The target is MraZ, a transcriptional regulator from Chloroflexota, and the sequence used here may be just one domain of it. The site spans strands, loops and helices, combining exposed aromatic side chains with many acidic ones. The binder is a nanobody.

Target sequence: MYFFGTFEHSIDERGRLAIPARYRRAFVDGGVLRPSPDGALELYTQQSFDSEATRRLESGNGNRERSSRRTRRSFLHDAYSVELDKQGRILIPQILRENGSLENRCTLVGCGDYVEIWDPNLWENELTSIPQDE

Starting nanobody: AVQLQASGGGFVQPGGSLRLSCAASGFTSTIHQMGWFRQAPGKEREFVSYIRWARGRTYYEDSVKGRFTISRDNSKNTVYLQMNSLRAEDTATYYCAAEFRSLTTGEYNTYWGQGTQVTVSS

Predicted starting complex, target first:
């Protein structure tokens, strides 16, 4: 399963966000939300979350060193499990909505093995930045 | 009509390198992101790498990190994939994909190019 494509959806008053129908199969067994340093939220499948957590531990000086464990612990600390409801929506915890500046609309961006969820104004800033050479 | 022209595939021995390119043409909108996917026989298509066009932010599938580098040339509307330290499991048809946003409707549309074959074998 891979995520490529961009969608604009709404968050309801209770904080529920409809997942694009194309992506819903990936989340039938749940998913994980966490904040991104960029101000977006990151929505992982359970498998992609476990892979990313492992990657951060390994790239941070091996699997058991103190700095690697601190890095992994930071990544896991802000993570919240979510599940699809029968209407294909997830509940976004209020603290994550505040961290992502998400009020009533958001942009979901496929990022290969996970999805980013952006405030529309932050996403427009990302789109209008001057392209950089490699 | 939007066209994605991919090239650069071929046959290479393990440990070798290839550079894929994909040029976008025939569009009147803005590229949002472009990237590469691959499909080996009997397997599902999988993500390889993509680049977000405006700021150049890159994303890689785990098995290619450190070996593959995605880049772009804005003046040519072209994305590149430098593939180094190639392995037999990298053998696949590689597909270019691009997402555009319509200036009139604001809708996002994804286009796929024809595949280019990469074969890594002794």
């Amino acid at each position: 399963m891979y995520f490529f494509g961009t969608f604009e959806h709404s968050i309801d008053e209770r904080g529920r966000l409809a997942i694009p129908a194309r992506y819903r199969r990936a989340f039938v067994d749940g998913g994980v939300l966490r904040p991104s340093p960029d101000g977006a939220l990151e929505l992982y499948t359970q498998q992609s979350f476990d892979s990313e957590a492992t990657r951060r531990l390994e790239s941070g000086n091996g699997n058991r060193e103190r700095s690697s464990r601190r890095t992994r612990r930071s990544f896991l600390h802000d993570a919240y499990s979510v599940e699809l409801d029968k209407q294909g929506r997830i509940l976004i915890p209020q603290i994550l909505r505040e961290n992502g500046s998400l009020e009533n609309r958001c942009t979901l961006v496929g990022c290969g093995d996970y999805v980013e969820i952006w405030d529309p104004n932050l996403w427009e800033n990302e789109l209008t930045s001057i392209p950089q050479d490699e | 009509a939007v066209q994605l022209q991919a090239s650069g595939g071929g046959f290479v021995q393990p440990g070798g390198s290839l550079r894929l390119s994909c040029a976008a043409s025939g569009f009147t909108s803005t590229i949002h992101q472009m990237g590469w996917f691959r499909q080996a026989p009997g397997k599902e298509r999988e993500f390889v790498s993509y680049i977000r066009w405006a700021r150049g932010r890159t994303y890689y599938e785990d098995s290619v990190k450190g070996r593959f580098t995605i880049s772009r040339d804005n003046s040519k509307n072209t994305v590149y994939l430098q593939m180094n330290s190639l392995r037999a499991e990298d053998t696949a048809t590689y597909y270019c994909a691009a997402e555009f946003r319509s200036l009139t409707t604001g809708e996002y549309n994804t286009y796929w190019g024809q595949g280019t074959q990469v074969t890594v074998s002794s």

Residues are numbered sequentially along each chain, without an antibody numbering scheme. At the start, the nanobody's framework covers target Y2 and F4, CDR3 lies across F4 to T6, CDR1 reaches F4 and L127, and CDR2 faces the acidic D38, E116 and E126. All structures and effects here come from computational prediction of the interface, not from measurement.

What does R55T do in the binder's CDR2? Predicted binding is essentially unchanged, and the starting design remains the current lead. The arginine forms a salt bridge with target E126 and a hydrogen bond with S129, whereas threonine only grazes them. Hydrogen bonds from binder Y59 and R72 also disappear, so the contacts alone do not explain why the mutation is tolerated.

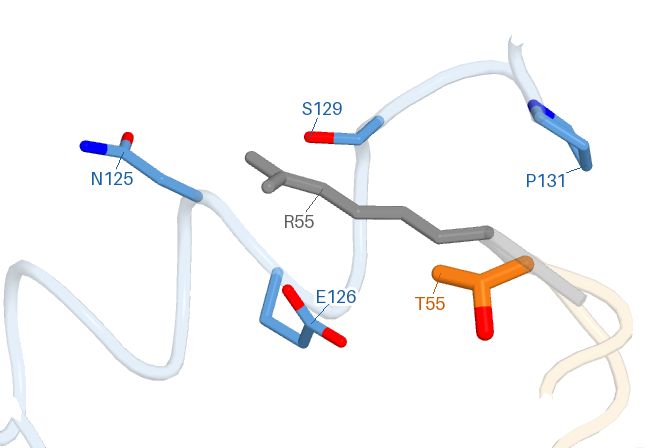
Binder R55T near target E126, S129 and P131, with the old side chain in gray, the new one in orange and target residues in blue. Here and below, any dashes link polar atoms that lie close in one sampled model; the description keeps to bonds found in a majority of the models.

How does Y108M in CDR3 fare? Predicted binding is greatly reduced, and the mutation is dropped. The tyrosine rests against target T6 and hydrogen-bonds to W123. With methionine, the binder cannot be placed reliably, so there are no new contacts to read. The rigid ring, its hydroxyl or both may be needed here.

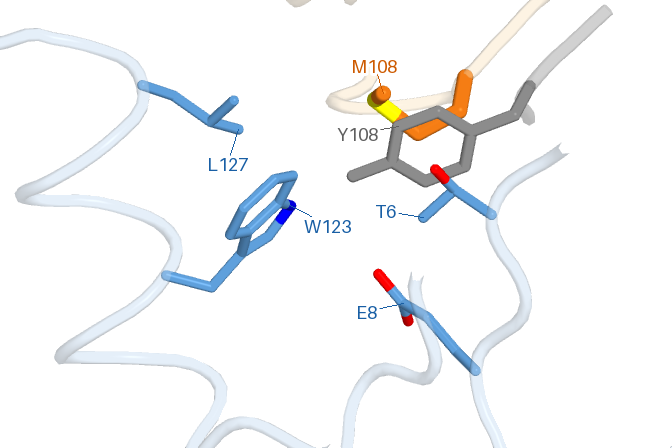
Binder Y108M with target T6, E8, W123 and L127.

What follows from R52Y+A97L, in CDR2 and CDR3? This variant is expected to be a much weaker binder and is set aside. Binder R52 forms salt bridges with target E116 and E126 and leans on W123, while A97 touches target F4. The variant has no trustworthy modelled complex. Lost charge pairing and crowding at F4 are both plausible causes, but they cannot be separated.

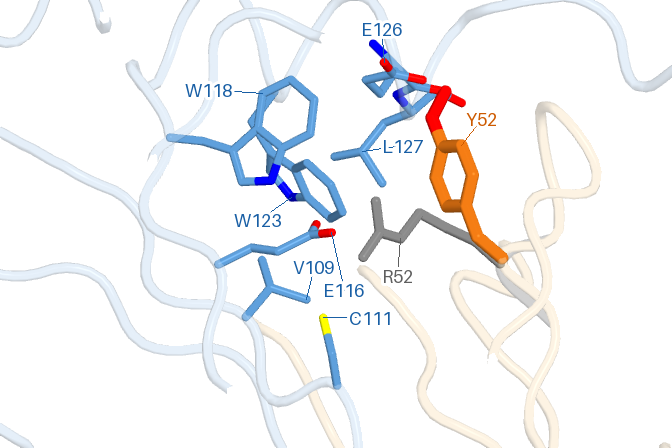
Binder R52Y among target residues including E116, W118, W123 and E126.

What happens with T110I in CDR3? Predicted binding is improved, and this variant becomes the current lead. Both side chains contact target F4, but isoleucine offers a larger, wholly nonpolar surface that probably suits the aromatic ring better. Elsewhere, binder Y50 gains a hydrogen bond to the backbone of target C111, while binder R52 loses its salt bridge to E126 and binder R55 its hydrogen bond to S129.

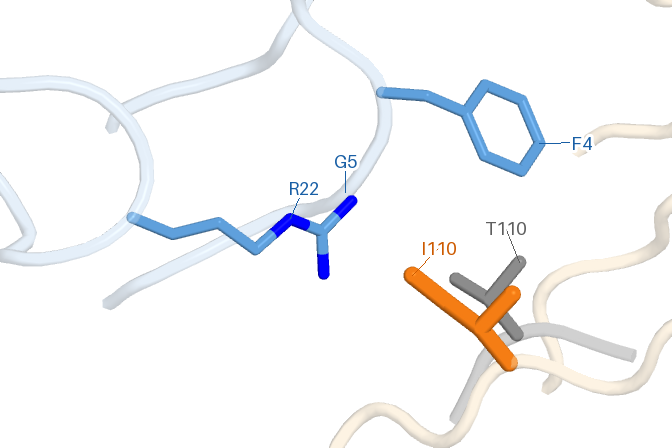
Binder T110I with target F4, G5 and R22.

How does the design respond to E99M, also in CDR3? Predicted binding is sharply reduced, so the glutamate stays. It lies along target G5 and T6, hydrogen-bonding to both the backbone and the side chain of T6. The methionine variant yields no dependable placement, which suggests that these polar bonds help hold the loop in position.

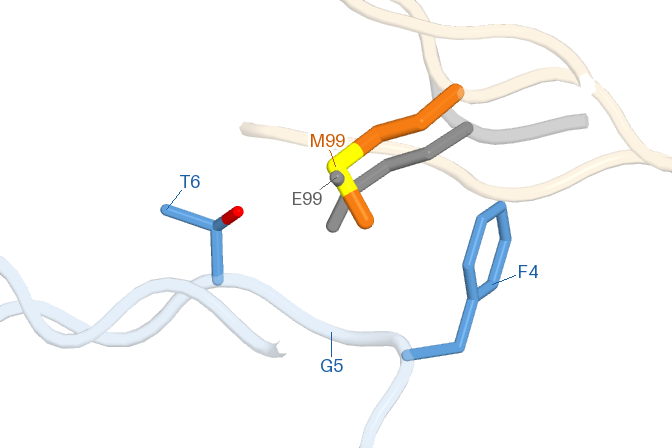
Binder E99M beside target F4, G5 and T6.

What is the effect of Y59R in CDR2? The variant is expected to be a stronger binder and takes over as the current lead. The tyrosine contacts target C111 and Y114 and hydrogen-bonds to E116. Arginine keeps the Y114 contact and forms salt bridges with target E52 and D113, while binder D62 gains a hydrogen bond to target S51. The new pairings apparently outweigh both the nearby positive charge of target R55 and binder Y50's loss of its F4 contact and backbone hydrogen bonds.

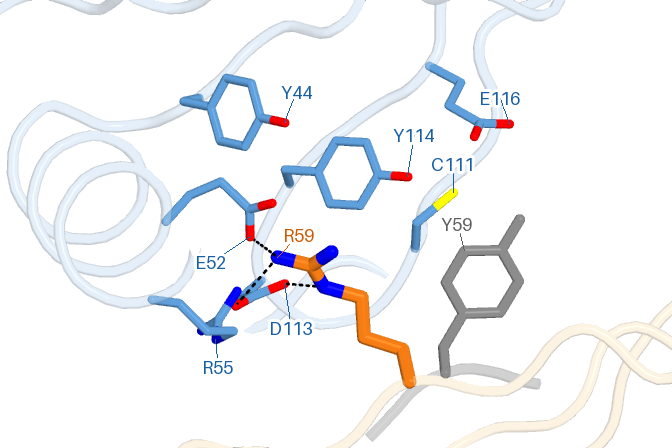
Binder Y59R among target residues including E52, R55, D113, Y114 and E116.

What comes of Q33N+A54P, in CDR1 and CDR2? Predicted binding is improved, and both mutations join the current lead. The shorter N33 still touches target F4 but lacks the glutamine's hydrogen bond to the G110 backbone. Where A54 only skims target E126, S129 and I130, proline sits against L127 and P131. Binder Y50 also regains contact with F4. Proline may help by adding nonpolar contact and stiffening the loop, although neither mutation is tested alone.

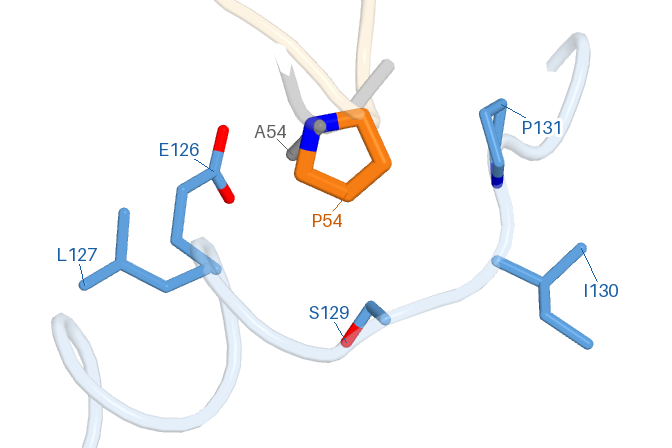
Binder A54P with target E126, L127, S129, I130 and P131.

What does the reversal R59Y do in this new setting? Predicted binding is greatly reduced, and arginine is retained. Tyrosine returns to target C111 and Y114 but gives up the salt bridges with E52 and D113. Binder D62 now lies near the like-charged target D113, and binder R57 loses a hydrogen bond to Y114. This supports the inference that the acidic patch favors arginine over an aromatic ring.

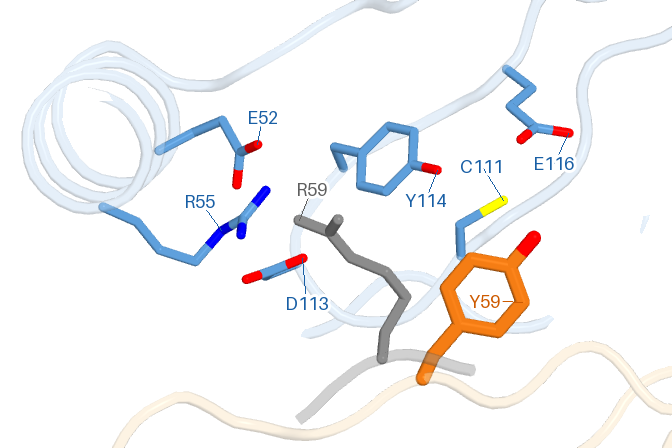
Binder R59Y with target E52, R55, C111, D113, Y114 and E116.

How does H32S+Y108N, in CDR1 and CDR3, compare with the current lead? It is expected to be a weaker binder and is not kept. H32 rests on target L127, which the smaller serine hardly reaches. N108 maintains contact with target T6 but lacks the tyrosine's hydrogen bond to W123. That loss fits the earlier Y108M result, though either mutation could contribute here.

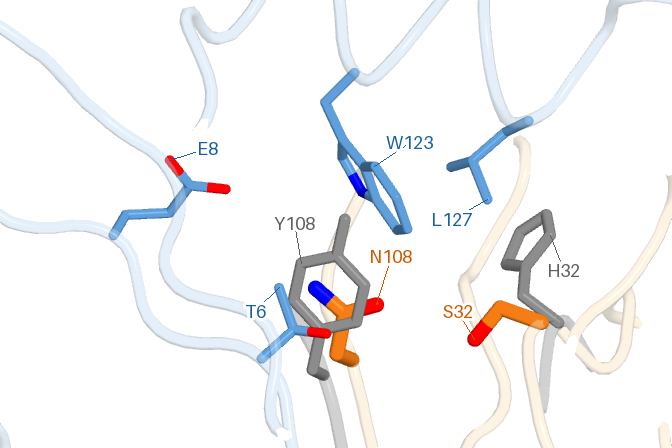
Binder H32S+Y108N with target T6, E8, W123 and L127.

What does P54I+R59H do within CDR2? Predicted binding is reduced, so the current lead stands. Isoleucine keeps the proline's contact with target L127 but loses P131. Histidine touches target Y114 and hydrogen-bonds to D113, without the arginine's salt bridges, and binder D62 loses its bond to target S51. A shorter, mostly neutral side chain may serve the acidic patch less well, but the cost cannot be assigned to one mutation.

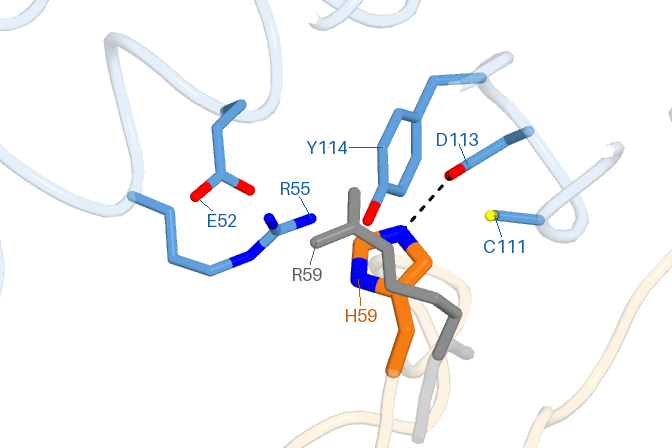
Binder R59H with target E52, R55, C111, D113 and Y114.

And what of A98Y in CDR3? A much weaker binder is expected, and the alanine stays. It makes only glancing contact with target F4, and the tyrosine variant cannot be positioned with confidence. Direct contacts explain little here. The large ring may crowd the base of CDR3 or disturb its shape.

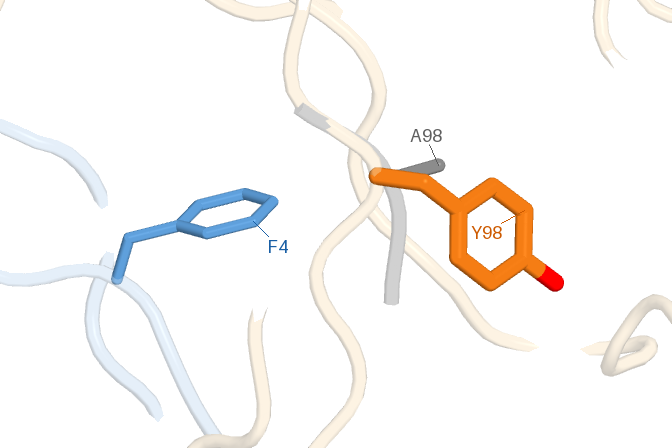
Binder A98Y near target F4, with the variant laid onto the earlier design's pose.

How does H32I in CDR1 fare? It leaves predicted binding about unchanged and is not carried forward. Isoleucine preserves the histidine's contact with target L127 and adds W123, while binder E44 loses a salt bridge to target R25. These changes may offset each other, or position 32 may simply need enough bulk to reach L127.

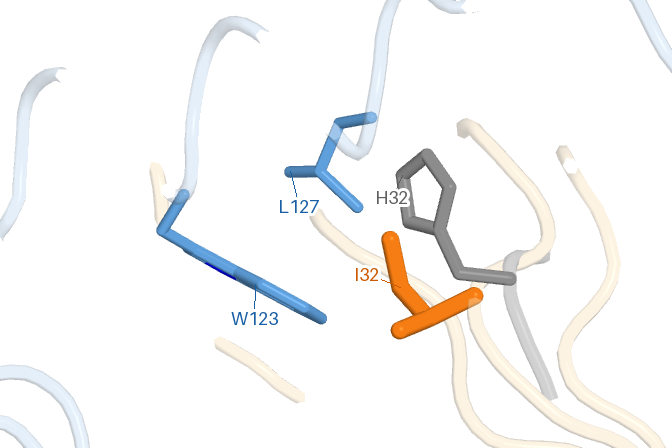
Binder H32I beside target W123 and L127.

What results from Y50I+R57G in CDR2? Predicted binding is reduced, and neither mutation is kept. Isoleucine touches target F4 and C111, as the tyrosine does. Glycine makes no lasting contact, giving up R57's salt bridges with target D38 and E116 and its hydrogen bond to Y114. Those losses seem the likelier cause, despite new hydrogen bonds from binder H32 and N33, but an effect of Y50I cannot be excluded.

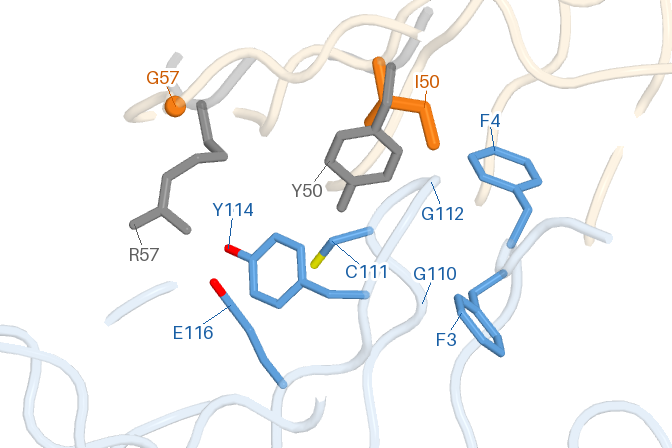
Binder Y50I+R57G among target residues including F4, C111, Y114 and E116.

What happens with E99I+I110S in CDR3? The variant is expected to be a far weaker binder and is discarded. I99 covers target F4, G5 and T6 and also reaches V109, but it loses the glutamate's hydrogen bonds to T6. S110 keeps contact with target F4 but loses G5, and binder N33 no longer touches F4. Earlier variants suggest that both mutations could hurt, since each reverses the polarity that seems to suit its position.

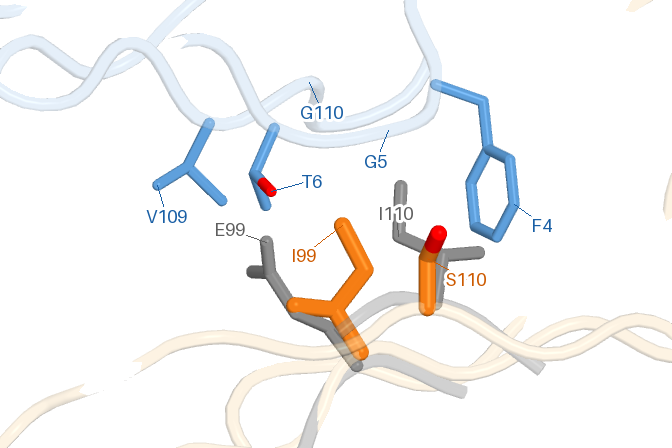
Binder E99I+I110S with target F4, G5, T6, V109 and G110, with the old binder laid onto the new pose.

What is the effect of R59K in CDR2? Predicted binding is reduced, and arginine stays. Lysine contacts and hydrogen-bonds to target Y114 but forms no salt bridge with E52 or D113, and binder F47 loses contact with D113. Positive charge alone therefore seems insufficient. Arginine's longer reach and broad guanidinium group probably let it engage both acids.

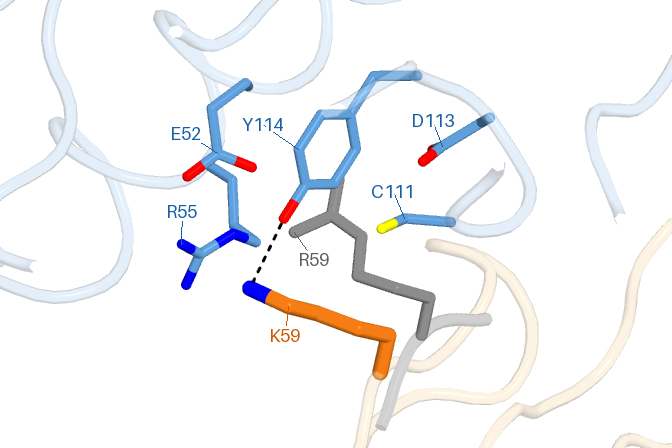
Binder R59K with target E52, R55, C111, D113 and Y114.

The best design overall carries Q33N+A54P+Y59R+T110I. Its predicted binding is greatly improved over the start, and its interface is modelled with confidence.

Final nanobody: AVQLQASGGGFVQPGGSLRLSCAASGFTSTIHNMGWFRQAPGKEREFVSYIRWPRGRTRYEDSVKGRFTISRDNSKNTVYLQMNSLRAEDTATYYCAAEFRSLTTGEYNIYWGQGTQVTVSS

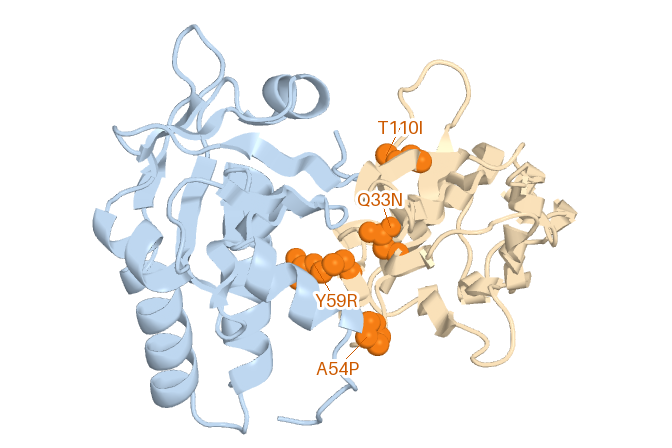
The whole final complex, with the target in pale blue, the binder in pale orange and the side chains of Q33N+A54P+Y59R+T110I as orange spheres.

Against this target, the predictions favor a largely nonpolar cover over Y2 and F4, supplied by binder F37, F47, Y50, A97 and I110, with isoleucine preferred to threonine at 110. Right beside it they favor specific hydrogen bonds, from binder E99 to target T6 and from binder Y108 to target W123.

For the target's acidic surface, they favor arginines in CDR2. The clearest case is binder R59 facing target E52 and D113, where neither tyrosine nor lysine does as well. Binder R52 and R57 also appear useful, though each is mutated only alongside another residue, while binder position 55 tolerates threonine in the starting design. Near target L127, histidine or isoleucine serves at binder position 32, and P54 is favored together with N33.

The predictions argue against a bulky ring at binder position 98, against removing the arginines at 52, 57 and 59, and against trading the hydrogen-bonding side chains at 99 and 108 for nonpolar ones.